User: The target is lipoate--protein ligase from a Desulfurococcaceae archaeon.

Target sequence: MSEALIICDEKKRVGGKIVKVCVKLRDDLVERVMISGDFFVDPAEKFEELLQELSCMRIRKDEVVTVVAELLKKKELEFSGVTTEDILEVLNKILQ

Starting minibinder: QKKRRKLAMIYLFDPLPDGRLEVIVRFLIGGNLVELKFLFRKKGKDVEAEEELKIKGKKELSEEDREIIEEIRERIYSLGRLFFILFIMDDQ

In silico complex, binder last:
Amino acid sequence: MSEALIICDEKKRVGGKIVKVCVKLRDDLVERVMISGDFFVDPAEKFEELLQELSCMRIRKDEVVTVVAELLKKKELEFSGVTTEDILEVLNKILQ
Amino acid sequence: QKKRRKLAMIYLFDPLPDGRLEVIVRFLIGGNLVELKFLFRKKGKDVEAEEELKIKGKKELSEEDREIIEEIRERIYSLGRLFFILFIMDDQ
């Protein structure tokens, strides 16, 4: 059986804010996604819901950026210092 | 209904090279900066967490503020424990 691999990457913006994304990858299946960083996010409970959903979803590698983008939009989160595009950029880099 | 006071938070999750998970959350409440830190690790088949709460500010926290902090602590502990299990321990 294949073993899962944890891959993390980050983007640091001018002004010091960091967006970090980690995935747990098995073959071509992303089993977990974690979004982290020293940015503020509001509403906090919606972001936590997103994180819980991402920890319970198994998503094909070639679909994960699209799925995460849709989830981020659905939660209607406000980020300060970073953008949803920054998060998706880091996620895409991990999966190349 | 609704929670009129939105609470913006910083979430820092860091899987450490030695197999632990560091979780730090920061937020402002009642004019104080609150930092809540958990350090999760494997203890046999169980999960153990070290916890640290730091509050920086001049204002005394109200009872309502303390209740909110405790609610956040419980949520973050639960989320961090879930992440530790799923990312770090669940490698079968």

Model: Every structure and binding outcome discussed here is a computational prediction, and none comes from an assay.

User: What does Ala8Val/Ile10Leu/Phe83His do to the binder?

Model: Originally, Ala8 in a loop meets target Phe40 and Asp42, Ile10 in the first strand meets target Asp38 and Phe40, and Phe83 in the helix covers target Met34, Leu51 and Ser55. The mutations are predicted to be very harmful. Val8 and His83 only graze the target, and Leu10 keeps just Asp38. Histidine may be too polar for that largely hydrophobic patch.

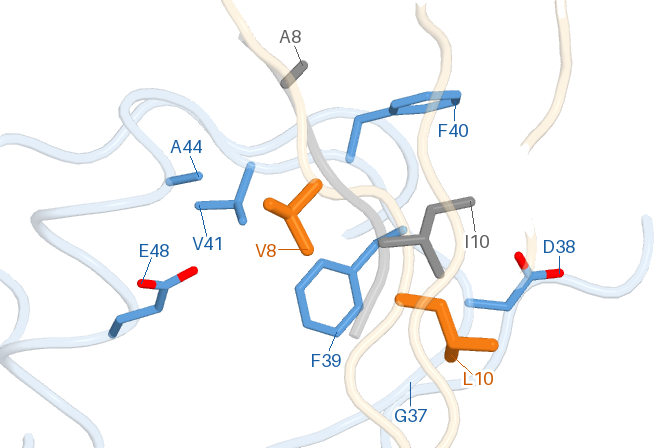
Ile10Leu and Ala8Val near target Asp38 and Phe40, with old side chains gray, new ones orange and target residues blue. Here and below, any dashes link polar atoms that lie close in one sampled model; the discussion ignores those that don't recur across predictions.

User: What about Leu7Met/Phe13Leu/Ile76Met?

Model: Leu7 and Ile76 hardly reach the target, whereas Phe13 rests on its Met34, Ser36 and Leu51. This set is predicted to be very harmful. Met7 gains some packing, but Leu13 only brushes target Lys20, and the first strand loses several hydrogen bonds. The ring may help hold that strand in place.

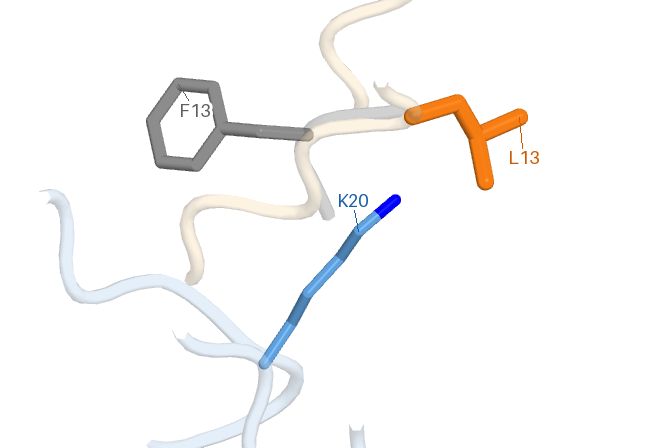
Phe13Leu near target Lys20, with the old binder laid onto the new pose.

User: And Ile76Ala/Leu82Glu/Phe87Met?

Model: Of these helix residues, only Phe87 makes substantial contact, spanning target Cys22 to Lys24 and Arg32 to Met34. The predicted effect is harmful. Met87 reaches target Ile6 but loses Val33 and Met34, suggesting that a flexible chain covers these strands less well than a ring.

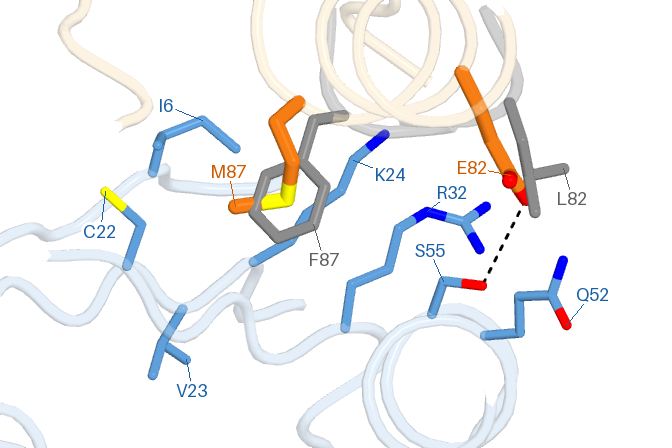
Phe87Met and Leu82Glu near target Cys22, Arg32 and Ser55.

User: How does the Arg26Val/Asp90Tyr mutant fare?

Model: Binder Arg26 grazes target Phe40, and Asp90 forms a salt bridge with target Arg32. Replacing them is predicted to be harmful. Both contacts go, though Tyr90 keeps a backbone hydrogen bond with target Lys24. The missing charge pair may contribute, but its share is unclear.

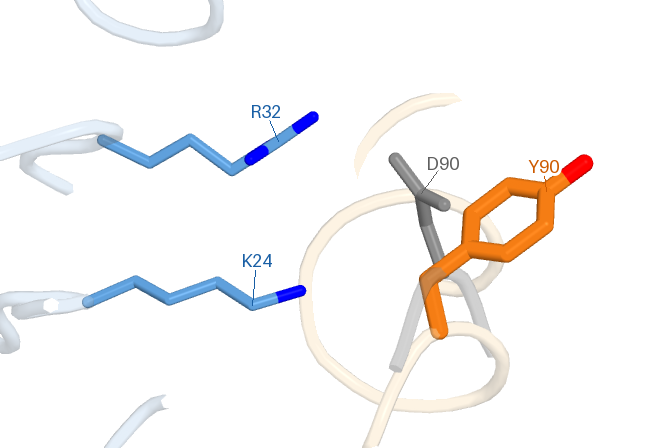
Asp90Tyr beside target Lys24 and Arg32.

User: What happens with Tyr11Leu/Leu86Tyr?

Model: Tyr11 lies against target Val41, Phe47 and Glu48, hydrogen bonding to Glu48 and the Ala44 backbone. Leu86 touches target Arg32 and Ser55. The pair is predicted to be very harmful. No reliable binding arrangement emerges, so contacts cannot explain the result, though leucine lacks tyrosine's ring and hydroxyl.

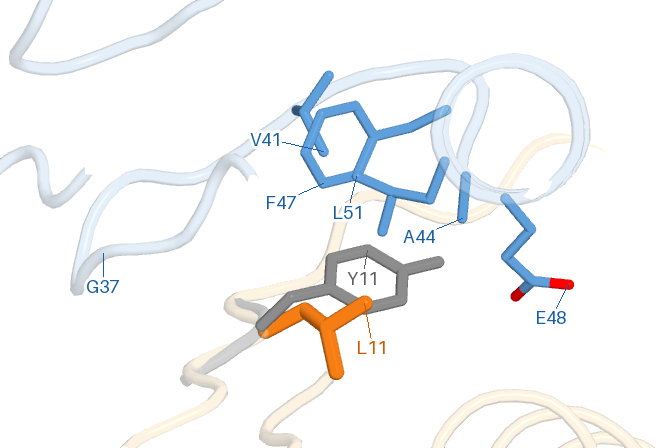
Tyr11Leu with target Val41, Phe47 and Glu48.

User: And Met9Arg/Leu12Tyr?

Model: Met9 pairs its backbone with target Val41 and touches Ala44, while Leu12 sits on target Gly37 and Asp38. These mutations are predicted to be harmful, even though Arg9 adds salt bridges to target Glu45 and Glu48. Tyr12 trades target Asp38 for Lys20, and its bulk may disturb the strand, but the contacts give no clear cause.

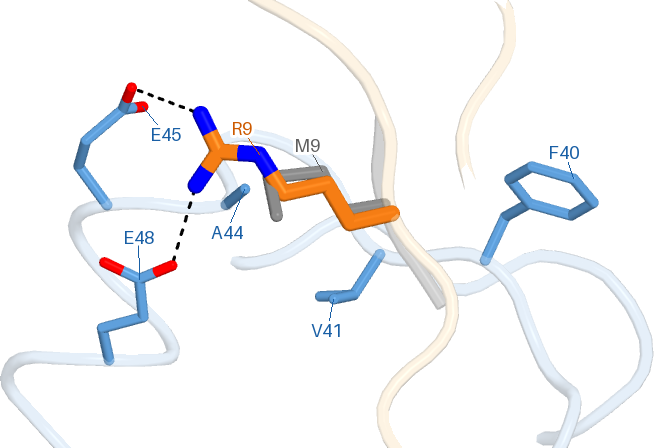
Met9Arg near target Val41, Glu45 and Glu48.

User: What does Lys6Arg/Ile10Ser do?

Model: Lys6 in the loop skims target Asp42, and Ile10 contacts target Asp38 and Phe40. The change is predicted to be helpful, making this mutant the best design so far. Arg6 forms a salt bridge with Asp42 and touches target Pro43, while Ser10 keeps both neighbors. The new charge pair could explain the gain, as could a small polar residue beside Asp38.

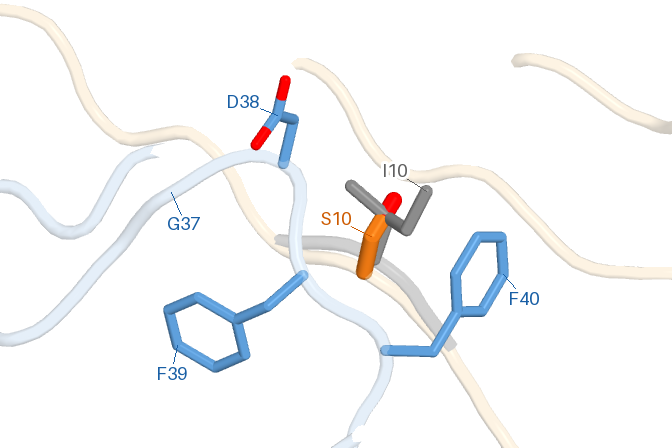
Ile10Ser beside target Asp38 and Phe40.

User: Building on that, what about Tyr11Asn/Arg75Asn?

Model: Tyr11 fills the site beside target Phe47, and Arg75 in the helix pairs with target Glu45 and Glu48. Losing both is predicted to be very harmful. Asn11 retains only Phe47 and a backbone bond to target Gly37, and Asn75 just hydrogen bonds to Glu48. The short amides probably supply too little packing, and they carry no charge.

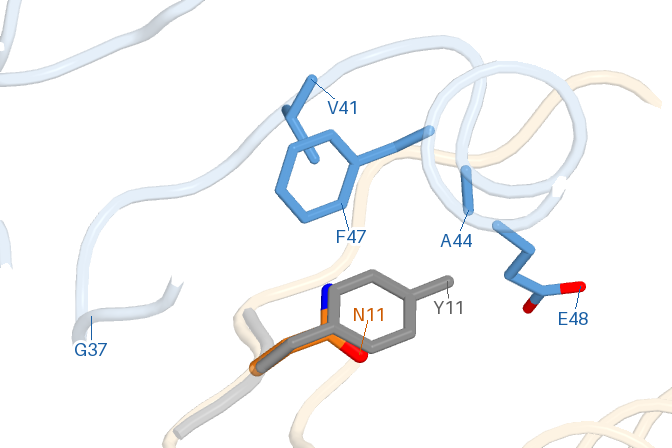
Tyr11Asn with target Gly37, Phe47 and Glu48.

User: And Ala8Pro/Leu86Ala?

Model: Ala8 now touches target Asp42, and Leu86 leans on target Arg32. The swaps are predicted to be harmless but bring no gain, so they are not kept. Pro8 adds target Phe40, and Ala86 still reaches Arg32, suggesting that leucine's bulk is dispensable there.

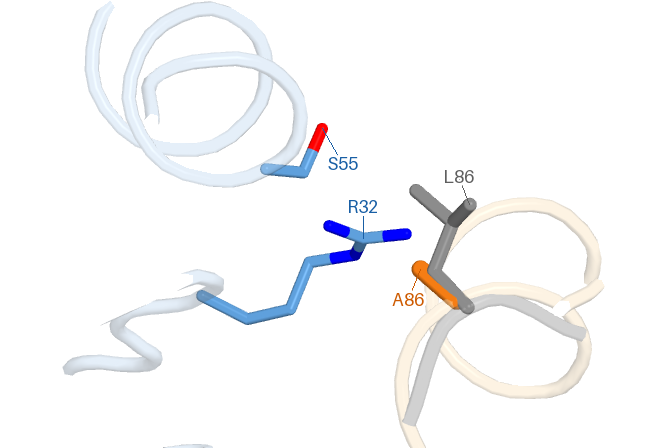
Leu86Ala near target Arg32 and Ser55.

User: What comes of Leu79Thr/Phe87Glu?

Model: Leu79 contacts target Glu48 and Gln52, and Phe87 covers the target strands around Cys22 and Met34. The prediction is that this is very harmful. Thr79 loses steady contact, and Glu87 abandons most of its patch despite a salt bridge to target Arg32. One charge pair apparently cannot replace so much nonpolar packing.

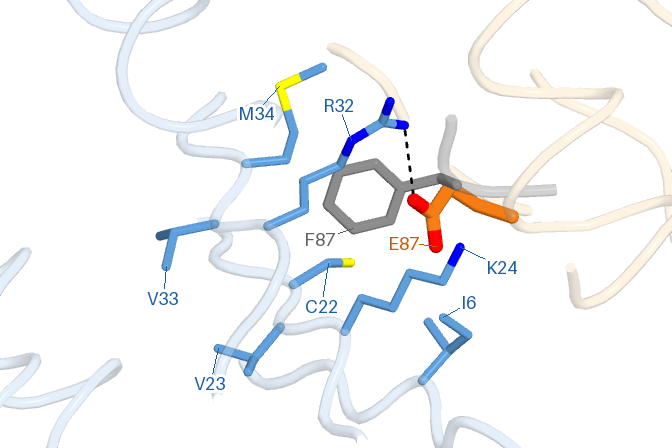
Phe87Glu with target Cys22, Arg32 and Met34.

User: How about Tyr11Ser/Arg75Val/Asp91Met?

Model: Tyr11 and Arg75 both engage the target helix around Glu48, and Asp91 pairs with target Arg26. Together the mutations are predicted to be very harmful. Ser11 keeps only its backbone bond to target Gly37, Val75 merely touches Glu48, and Met91 has no lasting partner. The vacated aromatic site and lost salt bridges may both count.

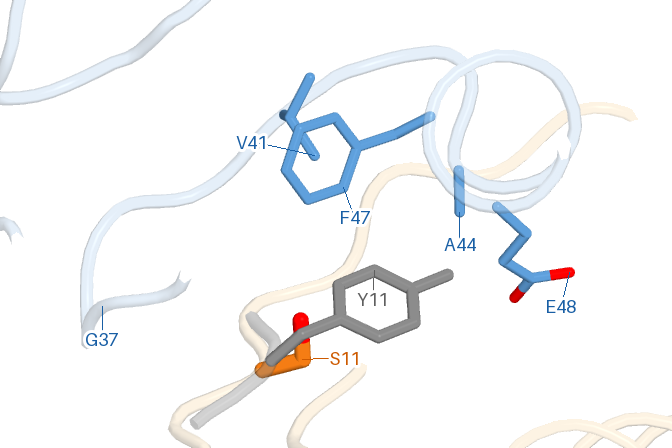
Tyr11Ser with target Gly37, Phe47 and Glu48.

User: And Ala8Pro/Leu21Phe?

Model: Ala8 meets target Asp42, while Leu21 in the second strand has no stable target contact. This pair is predicted to be helpful and joins the best design so far. Pro8 adds target Phe40, and Phe21 reaches target Met34. Proline may also stiffen the loop, though neither mutation appears alone, so the credit is uncertain.

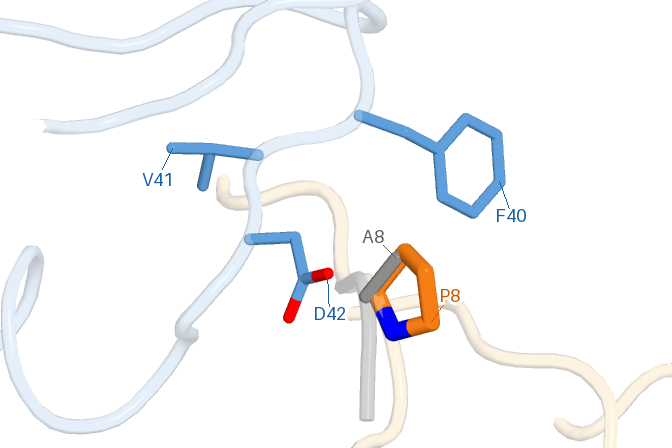
Ala8Pro beside target Phe40, Val41 and Asp42.

User: What does Pro15Phe/Phe87Trp/Met89Leu do?

Model: Pro15 touches target Cys8, Cys22 and Met34, Phe87 covers the adjoining strand surface, and Met89 makes no steady contact. The trio is predicted to be helpful and is carried forward. Phe15 meets target Ile6 and Cys22, while Leu89 stays out of contact. Trp87 keeps every old partner, adding target Ile6 and a hydrogen bond to Ser55. Its larger ring and NH donor plausibly suit this patch, though Phe15 may contribute too.

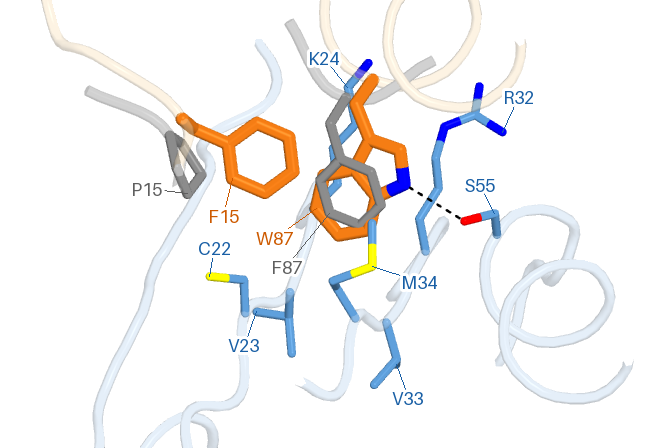
Phe87Trp and Pro15Phe near target Cys22, Met34 and Ser55.

User: What about Arg4Lys/Met9Ile?

Model: Arg4 pairs with target Glu45, and Met9 contacts target Val41 and Ala44. These are predicted to be harmless, leaving the best design so far unchanged. The same contacts persist, probably because lysine preserves the charge and the bond to Val41 uses only backbone.

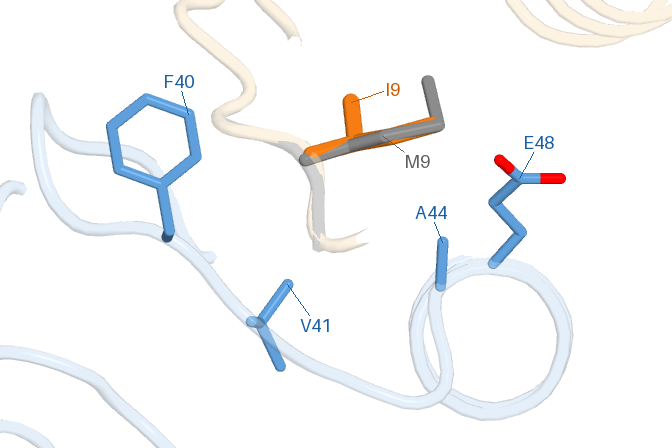
Met9Ile near target Val41 and Ala44.

User: And Phe27Leu/Asp90Thr?

Model: Phe27 in the second strand brushes target Phe40, and Asp90 pairs with target Arg32. The exchange is predicted to be harmless, with no real gain, and is not adopted. Leu27 still brushes Phe40, while Thr90 hydrogen bonds to target Lys24, perhaps offsetting the lost salt bridge.

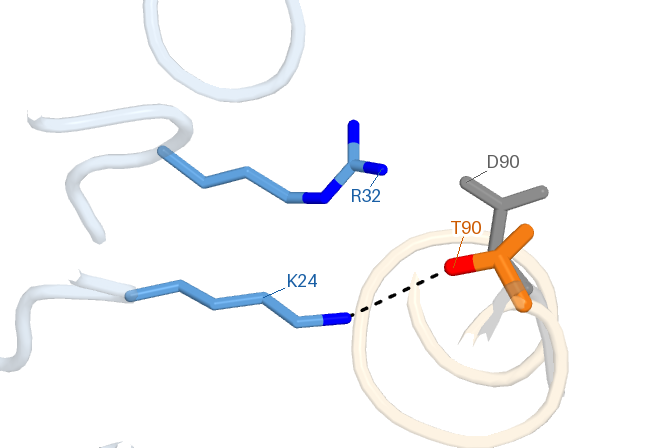
Asp90Thr beside target Lys24 and Arg32.

User: How does Tyr11Gln/Phe83Met/Leu86Glu fare?

Model: Tyr11 sits among target Val41, Phe47 and Glu48, Phe83 spans target Met34, Leu51, Gln52 and Ser55, and Leu86 touches target Arg32. The combination is predicted to be harmful. Gln11 still bonds to Glu48 but loses target Val41 and Ala44, and Met83 keeps only Met34. A new salt bridge from Glu86 to Arg32 seems unable to make up for the two rings.

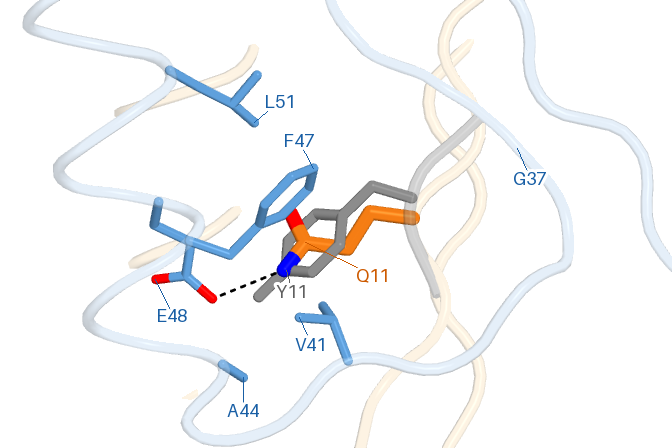
Tyr11Gln with target Val41, Phe47 and Glu48.

User: Which design is best overall?

Model: It carries Lys6Arg/Ala8Pro/Ile10Ser/Pro15Phe/Leu21Phe/Phe87Trp/Met89Leu. It is predicted to be far better than the start, with a confidently modelled interface.

Final sequence: QKKRRRLPMSYLFDFLPDGRFEVIVRFLIGGNLVELKFLFRKKGKDVEAEEELKIKGKKELSEEDREIIEEIRERIYSLGRLFFILWILDDQ

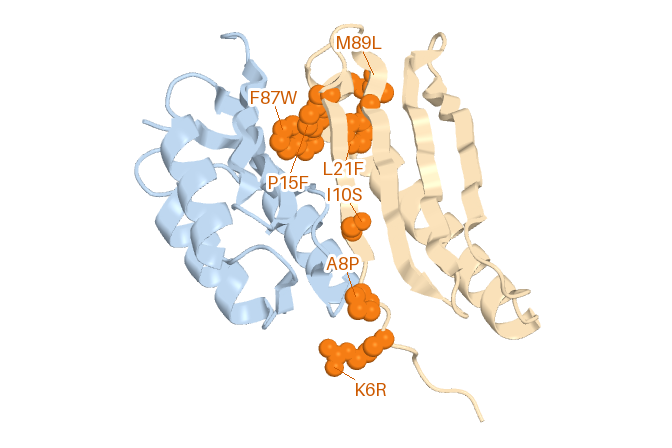
The whole final complex, with the target pale blue, the binder pale orange and side chains that differ from the start as orange spheres.

User: What does this target want from a binder?

Model: The predictions favor a binder strand that pairs its backbone with target Gly37 and Val41, placing Tyr11 beside target Phe47 and Glu48, and Phe13 on target Met34 and Leu51. On the binder's helix they favor nonpolar Leu79, aromatic Phe83 and a large ring at 87, tryptophan in the best design. Around this core they favor complementary charges: binder Arg6 with target Asp42, and binder Arg75 with target Glu45 and Glu48. Binder positions 4, 9, 86 and 90 tolerate some substitutions.

Because the mutations come in groups, these individual roles are inferences. The clearest thing to avoid is a nonaromatic residue at binder position 11, 13, 83 or 87: every mutant with one is predicted to be worse, even when it gains a salt bridge.